# Reshaping a nanobody against small archaeal modifier protein 2

The starting design is a nanobody that sits with all three of its binding loops against small archaeal modifier protein 2, from unclassified Methanosarcinaceae. All structures and binding changes described here are computational predictions, not experimental observations.

Target sequence: MTSLNRKITVEIDQNGQKSEREIDVSEKETYEGLLKKMGVNEETVLVFNNKKPVPYDDVIEDGKIQILKVVFDQ

Starting nanobody: QLQLVESGGGLVQAGGSMRLSCAASGFTFIPEMGWHRQAPGKQRELVAKIDPFGTDYDDSVKGRFTISRDNTKNTVYLQMNSLKVEDTAVYYCAATYGRRSRLGEYWGQGTQVTVSS

Folding the sequences together gives this model.
């Protein structure tokens, strides 16, 4: 069975500095899976979609996805 | 145990000021905190909220109330100026917390604010 992939844009905010990355994800990709693909420890960030906090085990929905680093010295 | 504890309420004359505090214990990284209030016989309503993207206020308190947050103490404040009798209510601290299916709202016990004419 072939996975369907799409590109999403993710904004990373660390100490007020913002950057963007494009990441290939499957249709059923979760926020947790996204963090793993990015090499990001989920214990060090907060994830938002359209400025709303999201459960990490949710499937990624359309919106502006923002990752805020809350632990800066790891 | 996760707890939100309000303090600072009491009796104040109309036109006066009051500052409420809410200390969060057992929480680590809280994405959103806020204040709601409930007057006798009325439904609980949002007063103010704060998250990493900014603040939001109910129209009835804009220009008079200011929400702020001390990240070092995991504490949120509500500075209430130019108080009116209509501001009389029990004020509740709220937080959105969690990362997985347990992402939810947490509430304090409330603190009474009474504004006398």

Residues are numbered sequentially along each chain, without an antibody numbering scheme. The binder's CDR1 and CDR2 loops cover a mostly hydrophobic surface that includes target Leu46, Phe48, Leu68 and Val70. CDR3 follows the target loop from Pro53 to Asp57 and reaches the target's acidic helix residues Glu32 and Glu42.

## 1. Arg100Glu + Ser101Gln + Leu103Asp

In CDR3, Arg100 forms salt bridges with target Glu32 and Glu42, Ser101 makes a backbone hydrogen bond to target Asp57, and Leu103 rests on target Pro53, Val54 and Pro55. What does a more acidic loop do?

Prediction: The candidate ranks far worse, with no reliable pose. The new carboxylates probably suit neither the acidic patch nor the nonpolar one.

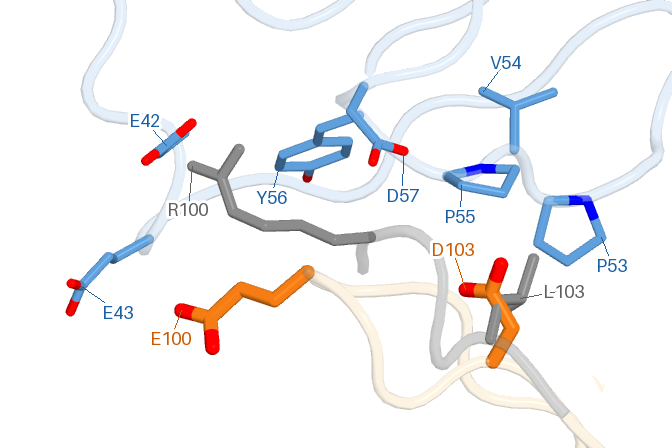
Arg100Glu and Leu103Asp, with old side chains in gray, new ones in orange, and target residues including Glu42 and Pro53 to Asp57 in blue. Here and below, any dashes link polar atoms that lie close in one sampled model; only those that persist from model to model count as bonds in the text.

## 2. Phe53Val + Arg99Gln + Ser101Thr

Binder Phe53 touches target Phe48, Lys51 and Gln66. Arg99 lies against target Tyr56 and pairs with its backbone, while Ser101 bonds to target Asp57. How does replacing them together fare?

Prediction: The modelled interface deteriorates sharply, leaving the binder's placement uncertain. Lost packing at positions 53 and 99 may contribute.

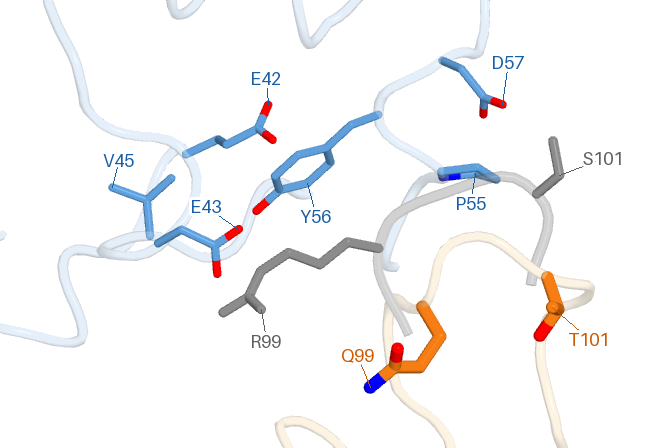
Arg99Gln and Ser101Thr, overlaid on the earlier pose near target Tyr56 and Asp57.

## 3. Phe29Tyr + Phe53Arg

Phe29 in CDR1 contacts target Val70 and Val71, and Phe53 in CDR2 contacts target Phe48, Lys51 and Gln66. What if both become more polar?

Prediction: This pair ranks worse and cannot be placed confidently. Burying a hydroxyl, or bringing a positive charge near target Lys51, could be costly.

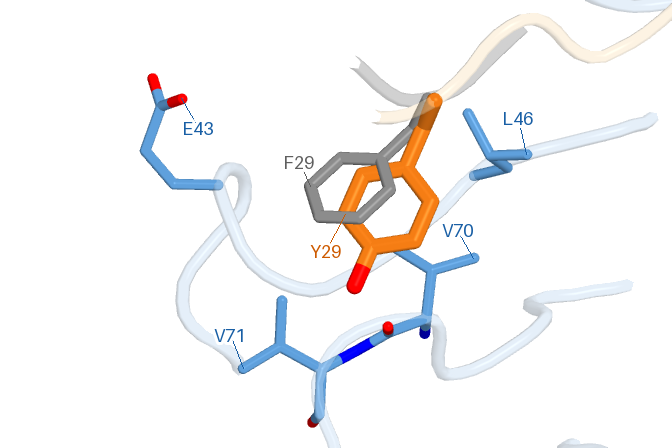
Phe29Tyr, overlaid on the earlier pose near target Leu46, Val70 and Val71.

## 4. Glu32Lys + Leu103Asn

The binder's own Glu32, in CDR1, only grazes target Pro53, whereas Leu103 covers target Pro53 to Pro55. What follows from a charge reversal plus an amide?

Prediction: The modelled interface deteriorates, and no dependable pose emerges. Asparagine may match the proline-rich surface poorly, though the lysine could also matter.

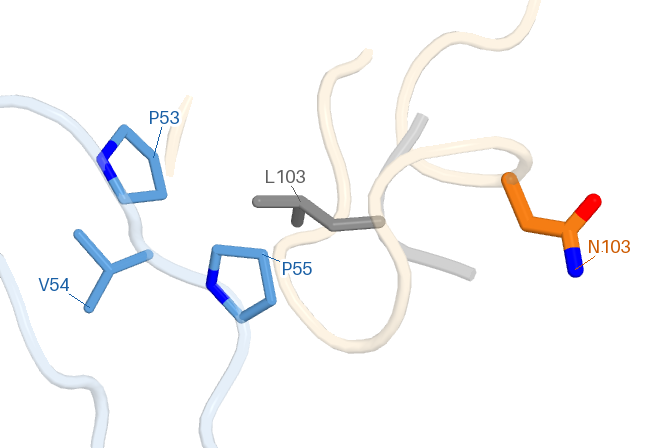
Leu103Asn, overlaid on the earlier pose beside target Pro53, Val54 and Pro55.

## 5. Arg99Phe

Binder Arg99 leans on target Tyr56, and their backbones share a hydrogen bond. Can an aromatic ring take its place?

Prediction: Phenylalanine ranks worse, and its contacts are uncertain. Losing a flexible, positive side chain near target Glu42 and Glu43 is one possible cause.

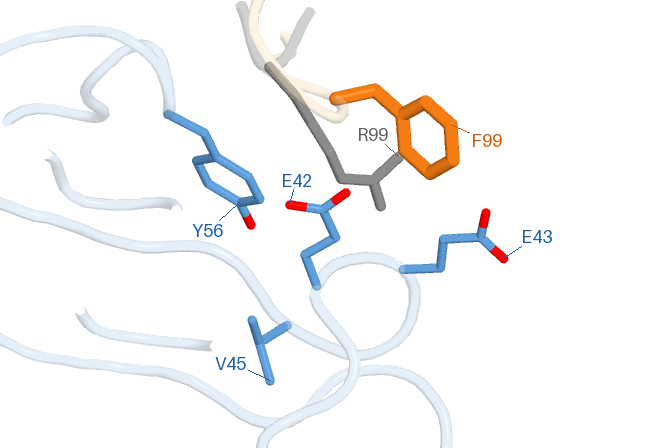
Arg99Phe near target Glu42, Glu43 and Tyr56.

## 6. Pro31Ala

Pro31 in CDR1 nestles among target Leu46, Phe48 and Pro53. How does alanine compare?

Prediction: The candidate ranks worse, without a trustworthy pose. The proline ring probably fills this hydrophobic spot while also restraining the binder's loop.

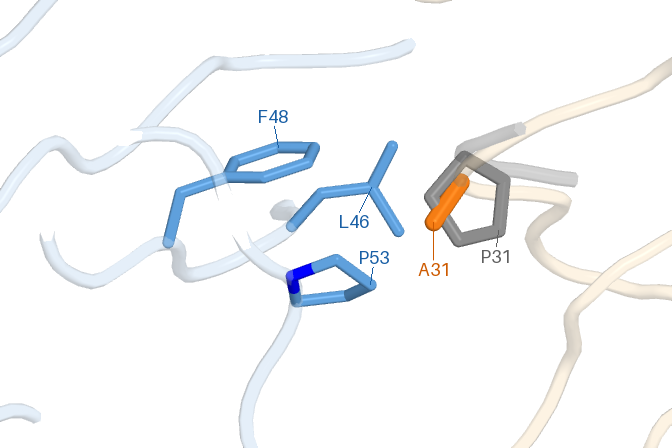
Pro31Ala among target Leu46, Phe48 and Pro53.

## 7. Pro52Val

Pro52 in CDR2 meets the target's strand residues Phe48 and Leu68. Does another small hydrophobic residue serve?

Prediction: With valine the modelled interface deteriorates and the pose becomes doubtful. Proline's shape or backbone constraint seems to matter beyond hydrophobicity alone.

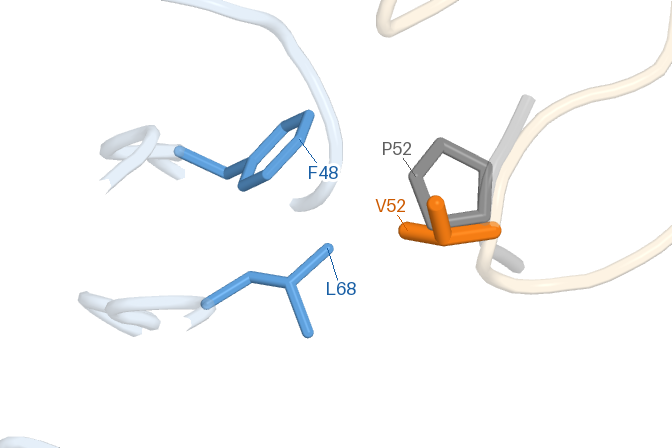
Pro52Val beside target Phe48 and Leu68.

## 8. Phe53Gly + Leu103Asn

Binder Phe53 lies against target Phe48, Lys51 and Gln66, and Leu103 against target Pro53 to Pro55. What if one loses its side chain and the other turns polar?

Prediction: The result ranks worse and has no clear placement. Both substitutions remove nonpolar surface, so either could be responsible.

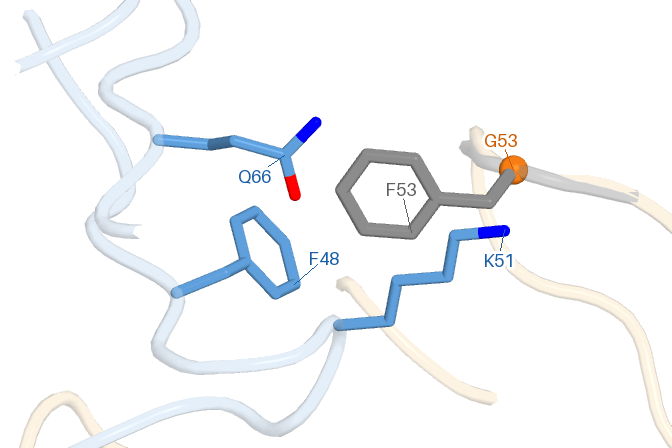
Phe53Gly, overlaid on the earlier pose near target Phe48, Lys51 and Gln66.

## 9. Phe29Leu + Arg102Ser

Binder Phe29 touches target Val70 and Val71, while Arg102 in CDR3 has no consistent partner. How do smaller residues fare?

Prediction: The modelled interface improves, and this becomes the working design. Leu29 contacts target Leu46 and Val70, Ser102 has no stable contact, and Ser101 loses its bond to target Asp57. Leucine may fit the hydrophobic surface more comfortably, but its effect is not separated from that of Ser102.

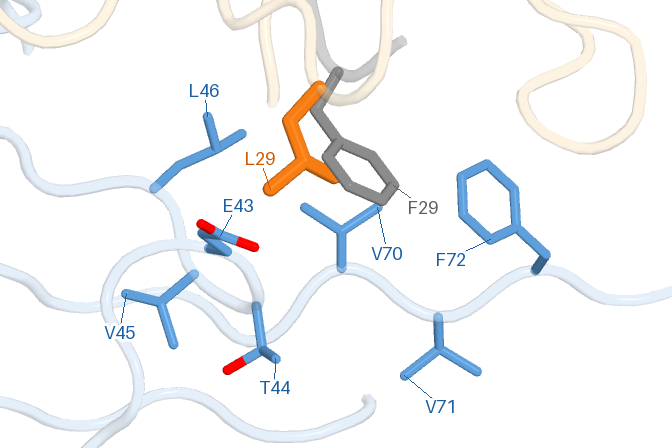
Phe29Leu near target Leu46, Val70 and Val71.

## 10. Pro31Glu + Asp51Tyr + Arg99Lys

Binder Pro31 sits on target Leu46, Phe48 and Pro53, Asp51 in CDR2 brushes target Lys51, and Arg99 pairs with target Tyr56. What happens when all three change?

Prediction: The candidate ranks far worse than the working design, and its pose is unresolved. Glutamate on a hydrophobic patch is a plausible cause, especially as alanine there also ranks worse.

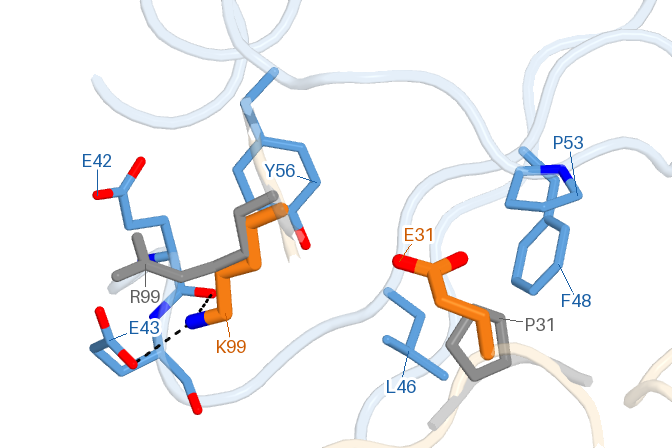
Arg99Lys and Pro31Glu with target Leu46, Phe48, Pro53 and Tyr56.

## 11. Arg99Leu + Arg100Phe

Binder Arg99 engages target Tyr56, while Arg100 forms salt bridges with target Glu32 and Glu42 and touches Asp57. Can hydrophobic residues stand in?

Prediction: A large deterioration of the modelled interface follows, with no convincing pose. Removing both positive charges probably sacrifices attraction to this acidic region.

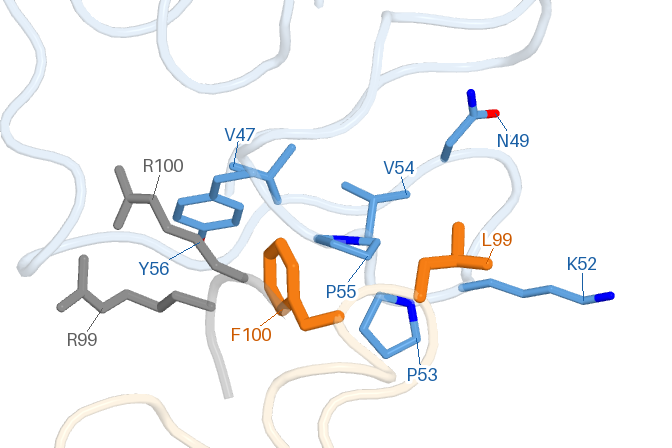
Arg100Phe and Arg99Leu, overlaid on the earlier pose with target Pro53 to Tyr56.

## 12. Leu29Phe + Arg99Tyr

Binder Leu29 contacts target Leu46 and Val70, and Arg99 lies along target Tyr56. What do aromatic rings at both positions bring?

Prediction: This combination ranks far worse, and its contacts cannot be assigned. Undoing Leu29 may add to the cost of a ring at 99, where phenylalanine alone also ranks worse.

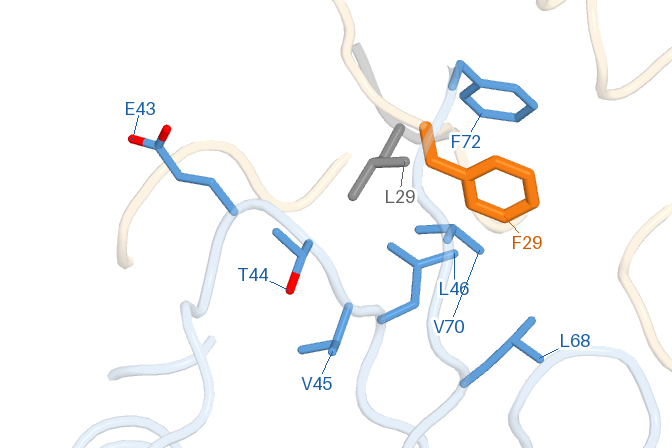
Leu29Phe near target Leu46, Leu68, Val70 and Phe72.

## 13. Arg99Ser

Binder Arg99 offers target Tyr56 both packing and a backbone hydrogen bond. What does a short, polar residue do here?

Prediction: Serine ranks worse. It only skims target Pro55 and Tyr56, and the bond is lost, while Arg100 trades packing against target Asp57 for a bond between their backbones. In this setting, the long side chain at 99 may help hold the loop in position.

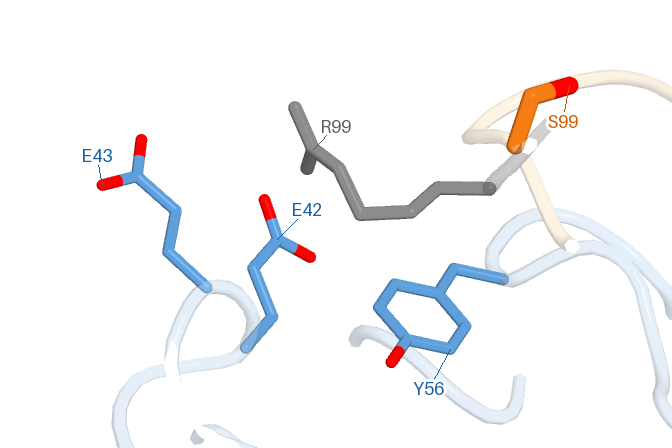
Arg99Ser near target Glu42, Glu43 and Tyr56.

## 14. Arg100Tyr + Leu103Lys

Binder Arg100 pairs with target Glu32 and Glu42 and touches Asp57, and Leu103 covers target Pro53 to Pro55. What if the positive charge moves from 100 to 103?

Prediction: The modelled interface deteriorates greatly. Tyr100 rests on target Tyr56 and Asp57, and Ser101 regains its bond to Asp57, but the salt bridges vanish and Lys103 finds no lasting contact. The gains apparently cannot replace charge pairing and nonpolar packing.

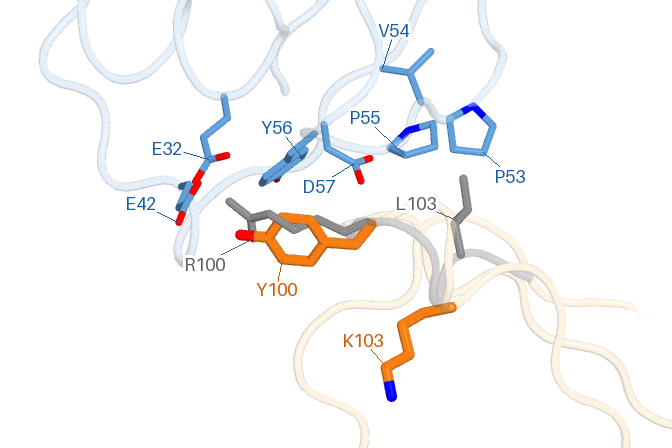
Arg100Tyr and Leu103Lys with target Glu32, Glu42 and Pro53 to Asp57.

## 15. Gly98Gln + Arg99Ser + Leu103Val

In CDR3, Gly98 has no regular partner, Arg99 engages target Tyr56, and Leu103 covers target Pro53 to Pro55. What comes of adding one side chain and shortening two?

Prediction: The candidate ranks better and becomes the working design. Gln98 hydrogen-bonds to the backbone of target Val47 and Val54, and both bonds to and lies against Tyr56. Ser99 keeps the backbone pairing, and Val103 keeps leucine's partners. Leu29 now also reaches target Glu43 and Tyr56, while Arg100 gains packing against target Glu32 but loses its salt bridge to Glu42.

Since Arg99Ser alone ranks worse, its companions appear to compensate. Anchoring by glutamine is a likely explanation, though no candidate isolates it.

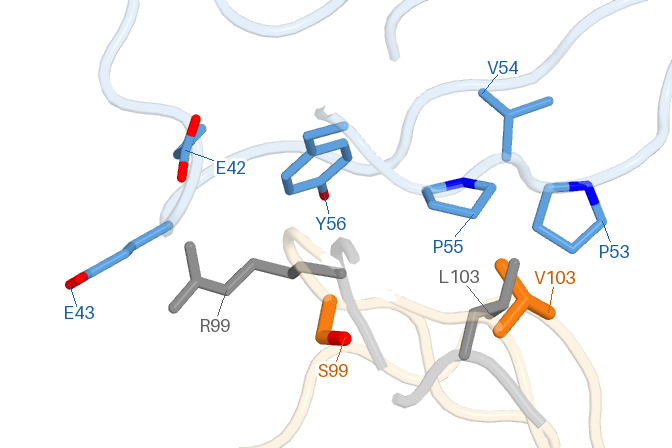
Arg99Ser and Leu103Val beside target Pro53 to Tyr56.

## 16. Thr96Ile

Thr96 in CDR3 now makes only glancing contact with target Pro53. How does a larger, nonpolar residue compare?

Prediction: The modelled interface improves, and Ile96 joins the working design. It touches target Pro53 just as lightly, so the contacts do not explain the gain.

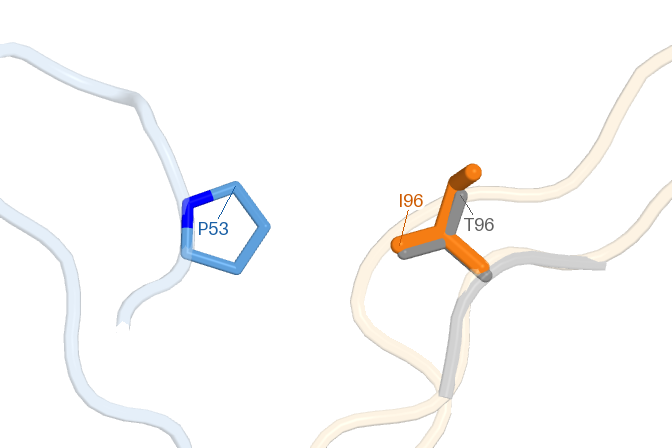
Thr96Ile beside target Pro53.

## 17. Leu29Asp + Ser101Arg + Ser102Ile

Binder Leu29 contacts target Glu43, Leu46, Tyr56 and Val70. Ser101 brushes target Pro55 and Asp57, and Ser102 brushes Pro55. What do an acid at 29 and bulkier CDR3 residues do?

Prediction: Together they rank far worse. Asp29 retains only target Leu46, while Arg101 and Ile102 stay peripheral. Lost packing and a negative charge near target Glu43 are the likeliest causes.

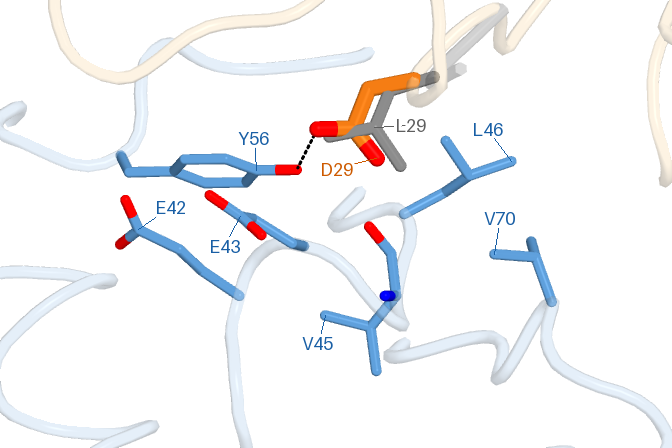
Leu29Asp near target Glu43, Leu46, Tyr56 and Val70.

## 18. Gln98Ala + Val103Ile

Binder Gln98 hydrogen-bonds to target Val47, Val54 and Tyr56, and Val103 rests on target Pro53 to Pro55. What if the first shrinks and the second grows?

Prediction: The modelled interface deteriorates steeply. Ala98 merely grazes target Pro53 and Val54, while Ile103 keeps valine's partners. Leu29 loses target Glu43 and Tyr56 and picks up Phe72. The missing glutamine hydrogen bonds probably account for much of the decline.

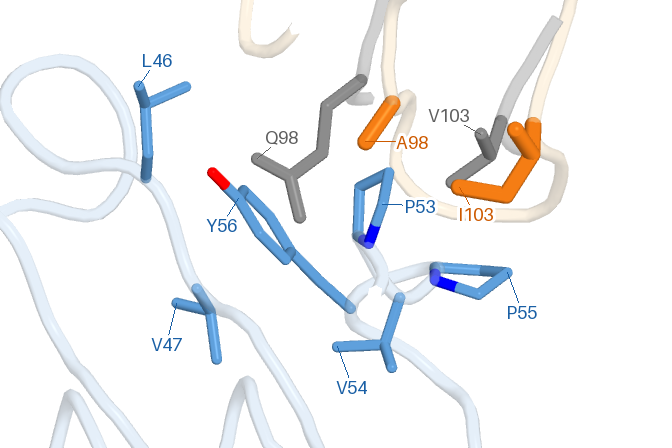
Gln98Ala and Val103Ile with target Val47 and Pro53 to Tyr56.

## The resulting design

Candidate 16 is the best overall, carrying Phe29Leu + Thr96Ile + Gly98Gln + Arg99Ser + Arg102Ser + Leu103Val. It ranks far better than the start, and its interface is predicted with moderate confidence.

Final nanobody: QLQLVESGGGLVQAGGSMRLSCAASGFTLIPEMGWHRQAPGKQRELVAKIDPFGTDYDDSVKGRFTISRDNTKNTVYLQMNSLKVEDTAVYYCAAIYQSRSSVGEYWGQGTQVTVSS

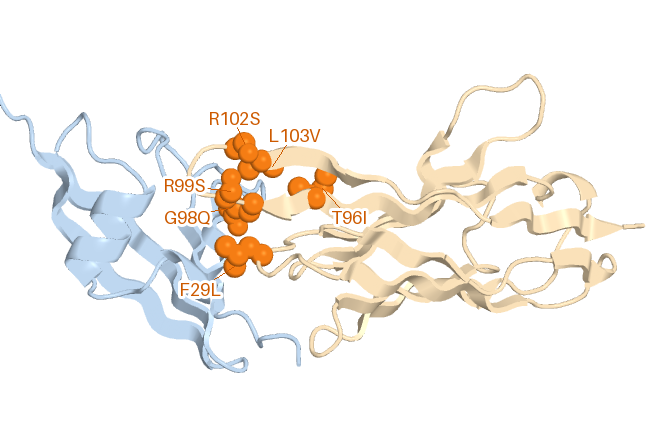
The final complex, with the target in pale blue, the binder in pale orange and the side chains that differ from the start as orange spheres.

## What does this target want from a binder?

On the target's hydrophobic strands, the predictions favor closely fitting nonpolar binder residues: leucine at 29, prolines at 31 and 52, and phenylalanine at 53.

Along the target's Pro53 to Asp57 loop, they favor glutamine at binder position 98, where its amide can reach the target backbone, and backbone pairing with target Tyr56 at 99. Serine serves at 99 alongside Gln98 and Val103, but not alone. Binder position 100 suits arginine, which ends up in salt bridges with target Glu32 and Asp57, and 103 suits an aliphatic residue such as valine. Isoleucine is preferred to threonine at 96, for reasons that remain unclear.

The predictions discourage replacing either proline or putting an aromatic ring at 99. On the evidence of combined substitutions, they also disfavor acids at 29 or 31, polar or charged residues at 103, and losing the ring at 53, the amide at 98 or the positive charge at 100.